# Antibody substitutions against a secreted protein

The target is known as Secreted protein.

Target sequence: MSIHTRPWRLPLAALLLGLSGAALAHNPICECEEVQAGEIRCKGGFSDGSGAPGVTLDVIGYDEQILVPGKLGADSTLTFKRPDGEFYVLFDAGPGHVVEIDHADIAAP

Starting Fv, numbered sequentially along each chain: VH: QVQLVQSGAEVKKPGSSVKVSCKASGYGPHIGLISWVRQAPGQGLEYLGYIFPVKGWINYNEKFKGRVTITADKSTSTAYMELSSLRSEDTAVYYCARNHVNSSRDGYLGVWGQGTMVTVSS VL: DVVMTQSPLSLPVTLGQPASISCRSSQSLLDEDGNTNLNWFQQRPGQSPRRLIYKASNRASGVPDRFSGSGSGTDFTLKISRVEAEDVGVYYCMQDLQWPLTFGQGTKLEIK

Structure prediction before any mutation:
Amino acid sequence: MSIHTRPWRLPLAALLLGLSGAALAHNPICECEEVQAGEIRCKGGFSDGSGAPGVTLDVIGYDEQILVPGKLGADSTLTFKRPDGEFYVLFDAGPGHVVEIDHADIAAP
Amino acid sequence: QVQLVQSGAEVKKPGSSVKVSCKASGYGPHIGLISWVRQAPGQGLEYLGYIFPVKGWINYNEKFKGRVTITADKSTSTAYMELSSLRSEDTAVYYCARNHVNSSRDGYLGVWGQGTMVTVSS
Amino acid sequence: DVVMTQSPLSLPVTLGQPASISCRSSQSLLDEDGNTNLNWFQQRPGQSPRRLIYKASNRASGVPDRFSGSGSGTDFTLKISRVEAEDVGVYYCMQDLQWPLTFGQGTKLEIK
Repeated sequence: MSIHTRPWRLPLAALLLGLSGAALAHNPICECEEVQAGEIRCKGGFSDGSGAPGVTLDVIGYDEQILVPGKLGADSTLTFKRPDGEFYVLFDAGPGHVVEIDHADIAAP
Repeated sequence: QVQLVQSGAEVKKPGSSVKVSCKASGYGPHIGLISWVRQAPGQGLEYLGYIFPVKGWINYNEKFKGRVTITADKSTSTAYMELSSLRSEDTAVYYCARNHVNSSRDGYLGVWGQGTMVTVSS
Repeated sequence: DVVMTQSPLSLPVTLGQPASISCRSSQSLLDEDGNTNLNWFQQRPGQSPRRLIYKASNRASGVPDRFSGSGSGTDFTLKISRVEAEDVGVYYCMQDLQWPLTFGQGTKLEIK
């Protein structure tokens, strides 16, 4: 959810910035796959093609406890051992820039 | 699949409080980020606030600040919304909703509870 | 607060024909990241709302491709290419650019 609270003081300034032209949306994305039995690799980034190095990637149990706290590496990936039981992966670039991936959606290739 | 199951209908007097629960159930019942939305009879939708328990994020619509309290119990996968100092105009169906996110393709408010009717009458 | 205004408020449609619902915001919904923060929801009779469209034009999972969203800035449209009986209900736009999130007043779609 994009929960963004920004006070606009000069709405005409937003009009002037419109000339810079936004090309592609900057939506957070995160894709995870099981690269071998018991190992999951996630790659984070944004829909405009930019990477997400250093962005928090947590593995969270269904009891809402963080099982594996993590950060994406310089290549925008993180590899971790598949937890026992039920979990989800949380890409967390801050409020309004989060992606959840349920463990059931991490299908083997 | 995850379902949000809400507590039953309530009838309240003006000036009292109501607390509505929202429990994640079904396959994989994790709570996630829970939003609260209401709908007065024959009217549209109005956003109240949210809680994201794993991150400790809470925010309220300013119209309700001071009257609304949103909490969660992670051990039971249950969120709560309490509205105090009830007025007749607070009569509405109250919904909880959460994101069910997959690579941002699912967007926001993808899973909704069944709604809880709260009637405030003098 | 960002005011969301829908038209029409009532939309009788012949089965099998297209339908179009407009939504206007009181300010641009374009954010710094180039996203247009506009969503569409469907509420069938007696049911909870269901998300159809996010970021103005992206269909949510499981939403038939006869639903499409378009628009930019302050003017947005939800289209149904061929209305089916199951499409009866109320449609809401919602902005998620600014806190608090706000909804349009709804458009009731009915079969003539």

All structures and outcomes here are computed predictions, untested by experiment.

## Heavy CDR3 and light CDR1

The first step substitutes L to F at heavy position 109 and Q to L at light position 27. The call is that predicted binding is flat. Neither position holds a contact with the target before or after, although the pose shifts. The starting Fv remains the working design.

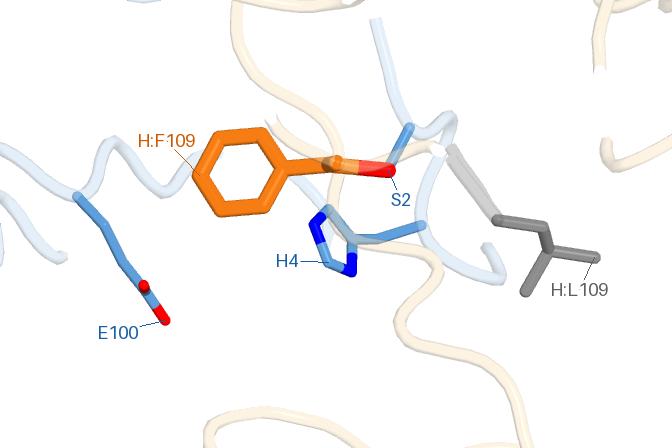
Heavy L to F at position 109 with target S2, H4 and E100, showing the old side chain in gray, the new in orange and the target in blue. Only one of the repeated predictions is pictured each time, with dashes for its possible hydrogen bonds; the discussion ignores those that don't recur across predictions.

Next is S to R at heavy position 104. The predicted verdict is an impaired binder. The serine grazes target P28, I29 and V99, whereas the variant cannot be placed reliably. A long, charged side chain may not fit against this nonpolar patch.

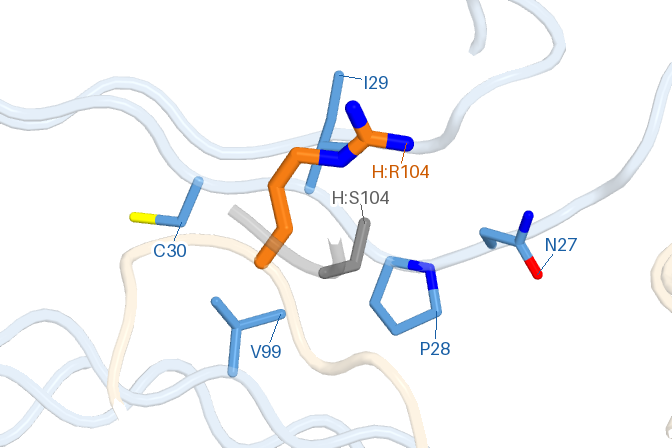
Heavy S to R at position 104, with target P28, I29 and V99.

With S to F at heavy position 103 and Q to W at light position 27, predicted affinity declines. Heavy S103 lightly brushes target V99 and E100, while light Q27 has no lasting contact. The variant's pose is uncertain, and neither aromatic substitution can be singled out.

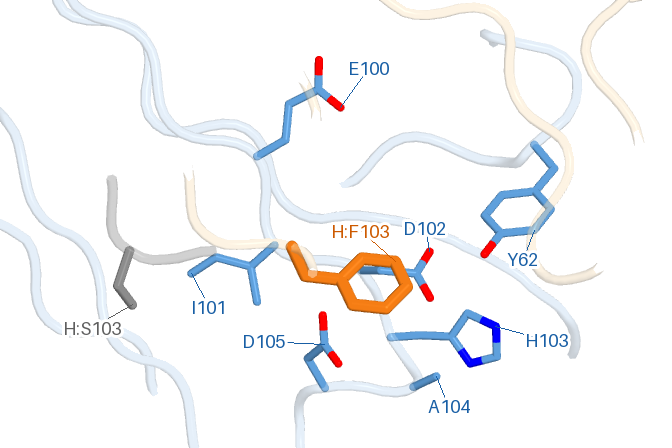
Heavy S to F at position 103, with target Y62, E100 and D102.

## Around the target's acidic residues

The variant with G to V at heavy position 28 is predicted to bind about as well as the working design. The glycine skims target Y62; in a shifted pose, valine rests against target D102. Heavy V54, N99 and Y108 gain contacts and heavy W57 loses target V98, with no net benefit. The substitution is not kept.

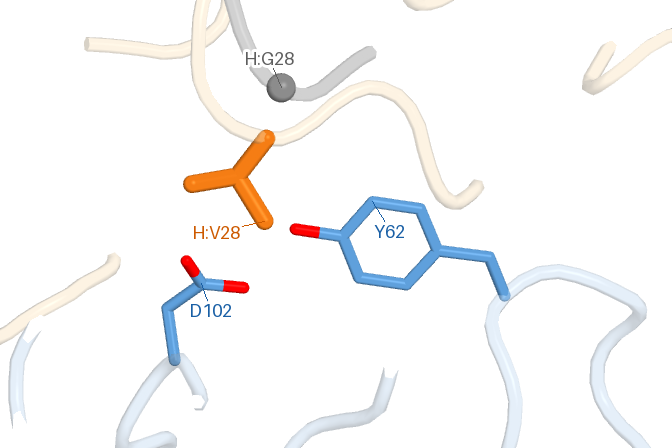
Heavy G to V at position 28, with target Y62 and D102.

For I to N at heavy position 31, R to E at heavy position 98 and L to I at light position 101, the computed call is that binding is down. Beforehand, heavy I31 contacts target E64, heavy R98 forms a salt bridge with target E100, and light L101 has no stable partner. No reliable pose emerges afterward. Repulsion between the new glutamate and target E100 is plausible, but is not tested alone.

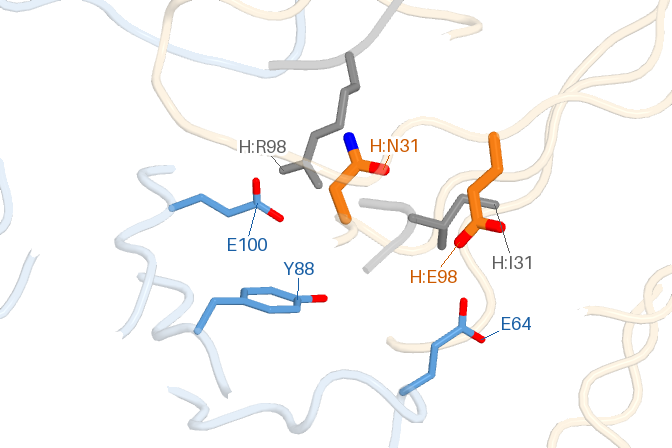
Heavy I to N at position 31 and R to E at position 98, with target E64, Y88 and E100.

Another step pairs R to G at heavy position 98 with G to R at light position 34. The modelled verdict is a poorer binder, with an unresolved pose. Light G34 has no regular contact to lose, while glycine at heavy 98 cannot bridge to target E100. Both replacements of heavy R98 suggest that its charge matters, though neither isolates it.

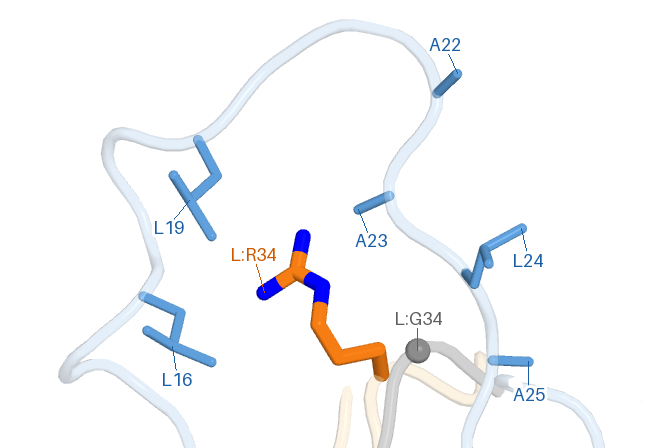
Light G to R at position 34, with target A22, A23, L24 and A25.

With G to N at heavy position 32, V to M at heavy position 54 and N to S at light position 35, expected affinity falls. In the working design, the heavy G32 backbone hydrogen-bonds to target E64, heavy V54 lies against target I60, and light N35 hydrogen-bonds to target N27. Without a dependable pose for the variant, the cause stays open.

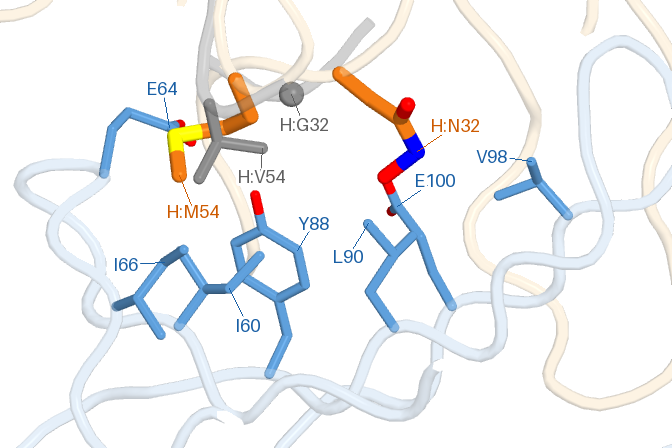
Heavy V to M at position 54 and G to N at position 32, with target I60, E64 and I66.

The heavy-chain variant with K to Y at position 55, S to K at position 103 and S to Q at position 104 is a weaker predicted binder than the working design. Its placement is uncertain. Tyrosine cannot reproduce the salt bridges from heavy K55 to target D58 and D92, and both serines, which brush target V99, become bulkier. Lost charge pairing or crowding could be responsible.

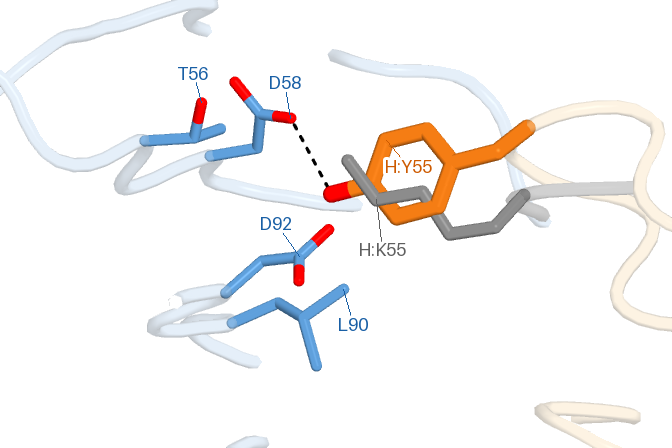
Heavy K to Y at position 55, with target D58, L90 and D92.

For H to Y at heavy position 30 and E to S at light position 32, the call is that predicted binding is up. Tyrosine keeps the histidine's packing against target Y62 and Y88 and also reaches target E100 with a hydrogen bond, as suits a ring tipped with a hydroxyl. Light S32 grazes target R9, where the glutamate had no consistent contact. Elsewhere, heavy Y27, V54 and N99 gain contacts with target D105, E64 and E100, respectively. Both substitutions enter the working design, their shares of the gain unknown.

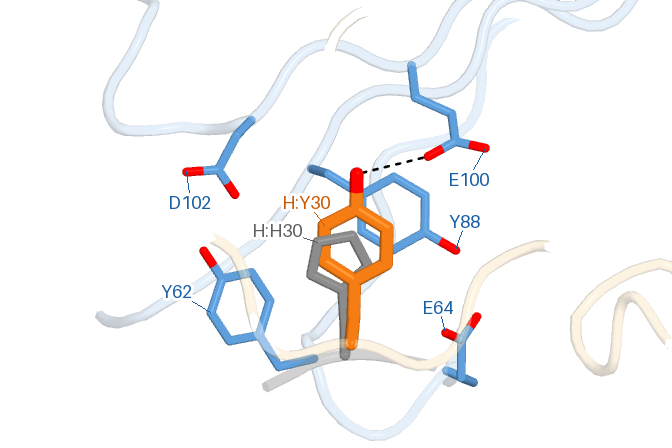
Heavy H to Y at position 30, with target Y62, Y88 and E100.

## Along the target from D92 to E100

This step combines N to S at heavy position 102, R to Y at heavy position 105 and W to L at light position 99. The predicted verdict is an improved binder. Heavy Y105 settles against target G96 and V98, where arginine had no lasting hold; its ring plausibly suits this nonpolar surface. Heavy 102 trades a backbone hydrogen bond to target E100 for a faint touch, and light 99 stays unengaged. Heavy V101 gains packing against target E100, while heavy I31 loses its packing against target E64. All three substitutions carry forward as a group.

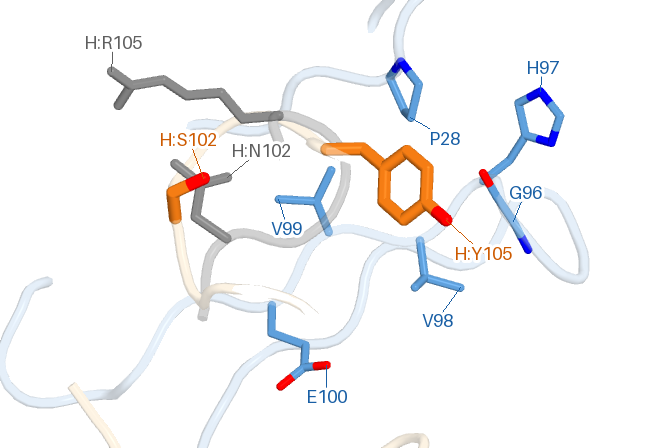
Heavy R to Y at position 105 and N to S at position 102, with target G96, V98 and E100.

With K to R at heavy position 55, H to P at heavy position 100 and N to I at light position 35, computed affinity improves. Arginine preserves the salt bridges to target D58 and D92 but gives up packing against target L90. Light I35 leans on target N27 instead of hydrogen-bonding to it, and heavy Y105 gains a backbone hydrogen bond to that residue. Heavy N99 loses its bond to target E100. Heavy 100 has no persistent contact either way, though proline might stiffen the loop. All three are kept, with no way to divide the credit.

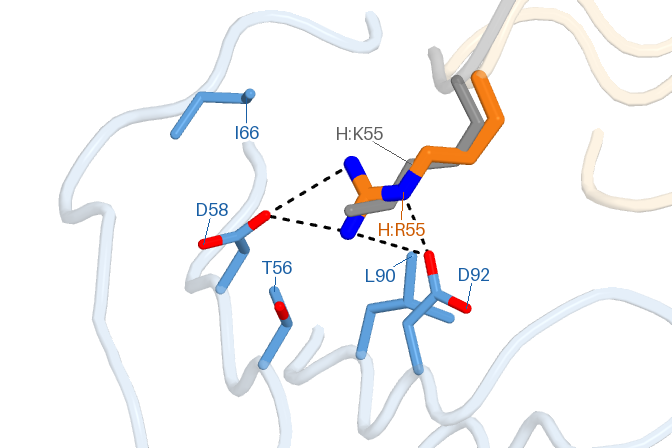
Heavy K to R at position 55, with target D58, L90 and D92.

## Heavy CDR1 and CDR3

The variant with I to L at heavy position 31 is a stronger predicted binder than the working design, and replaces it. Leucine only skims target E64, and the backbone hydrogen bonds from heavy 31 and G32 to that residue disappear. The contacts do not explain the gain.

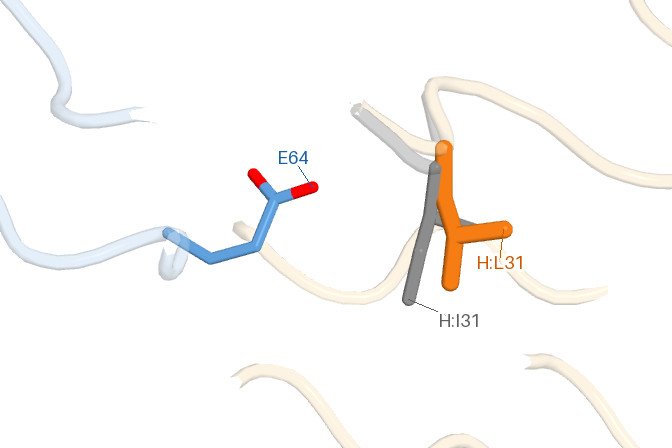
Heavy I to L at position 31, with target E64.

For S to L at heavy position 104, the modelled call is that binding is sharply down. Leucine presses against target I29, replacing serine's light touches on target N27, P28, I29 and V99. Meanwhile heavy Y27, V54 and V101 lose contacts with target D105, E64 and E100. As with arginine here, size is the likely problem, so serine stays.

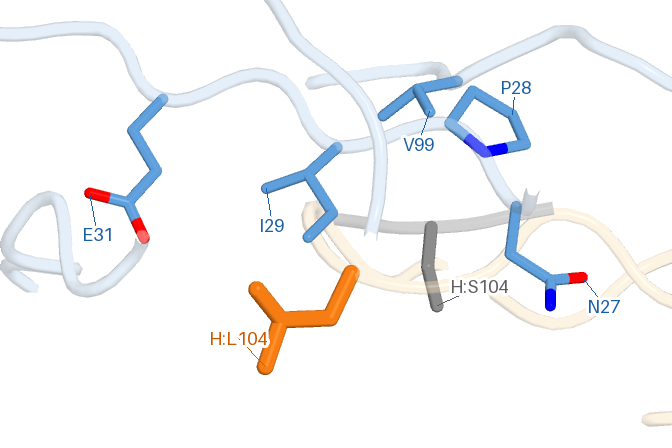
Heavy S to L at position 104, with target N27, P28, I29 and V99.

The next step makes Y to R at heavy position 30, V to S at heavy position 101 and N to Y at light position 37. The predicted verdict is a greatly impaired binder. In a shifted pose, heavy R30 forms salt bridges with target E100 and D102 but loses target Y62, and heavy S101 only grazes target E100, against which valine packed. Light Y37 newly meets target H97, and heavy N99 and D106 gain contacts. However, heavy Y27 leaves target A104 and D105, and heavy V54 leaves target E64. The gains apparently cannot offset the losses, and none of these substitutions is kept.

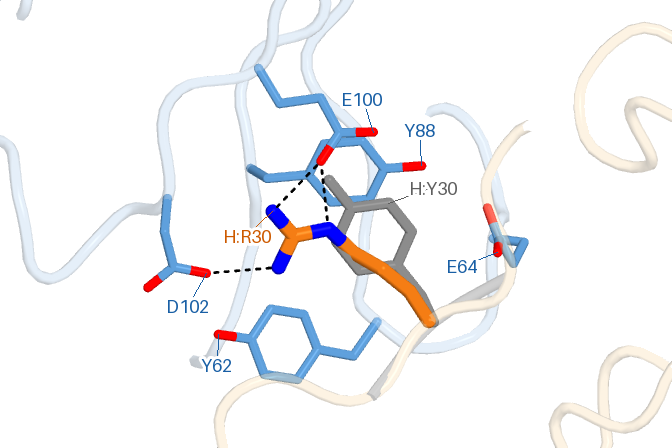
Heavy Y to R at position 30, with target Y62, Y88, E100 and D102.

## The whole interface

The best design is the one completed by I to L at heavy position 31, and it is predicted to bind far better than the start. It carries heavy Y30, L31, R55, P100, S102 and Y105, with light S32, I35 and L99.

Final sequence: VH: QVQLVQSGAEVKKPGSSVKVSCKASGYGPYLGLISWVRQAPGQGLEYLGYIFPVRGWINYNEKFKGRVTITADKSTSTAYMELSSLRSEDTAVYYCARNPVSSSYDGYLGVWGQGTMVTVSS VL: DVVMTQSPLSLPVTLGQPASISCRSSQSLLDSDGITNLNWFQQRPGQSPRRLIYKASNRASGVPDRFSGSGSGTDFTLKISRVEAEDVGVYYCMQDLQLPLTFGQGTKLEIK

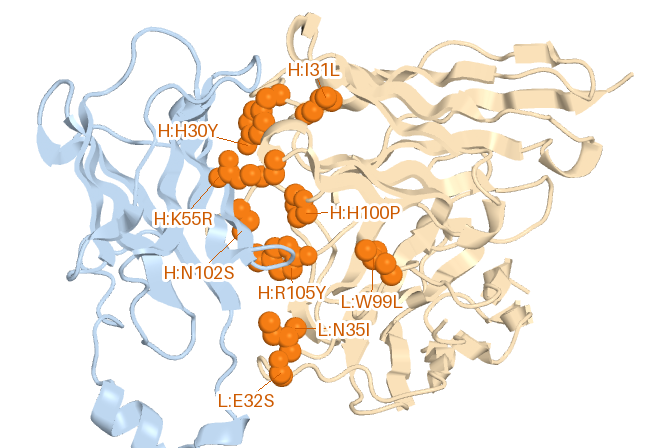
The final complex, with the target pale blue, the binder pale orange and side chains that differ from the start as orange spheres.

The predictions favor positive side chains at heavy 55, facing target D58 and D92, and at heavy 98, facing target E100. They favor tyrosine at heavy 30, against target Y62, Y88 and E100, and at heavy 105, against target P28, G96 and V98. These preferences are inferred from combined substitutions, whereas leucine at heavy 31 is favored on its own.

Heavy Y27, P29, F52, V54 and W57 supply the surrounding aromatic and nonpolar packing. Heavy S103 and light D33 pair backbone to backbone with target C30 and H26, respectively, while light I35 and K55 meet target N27.

The predictions argue most directly against enlarging heavy S104, and more tentatively against bulk at heavy 103 or removing the positive charge at heavy 55 or 98. They also caution against trading established packing for extra salt bridges, even on this acidic surface.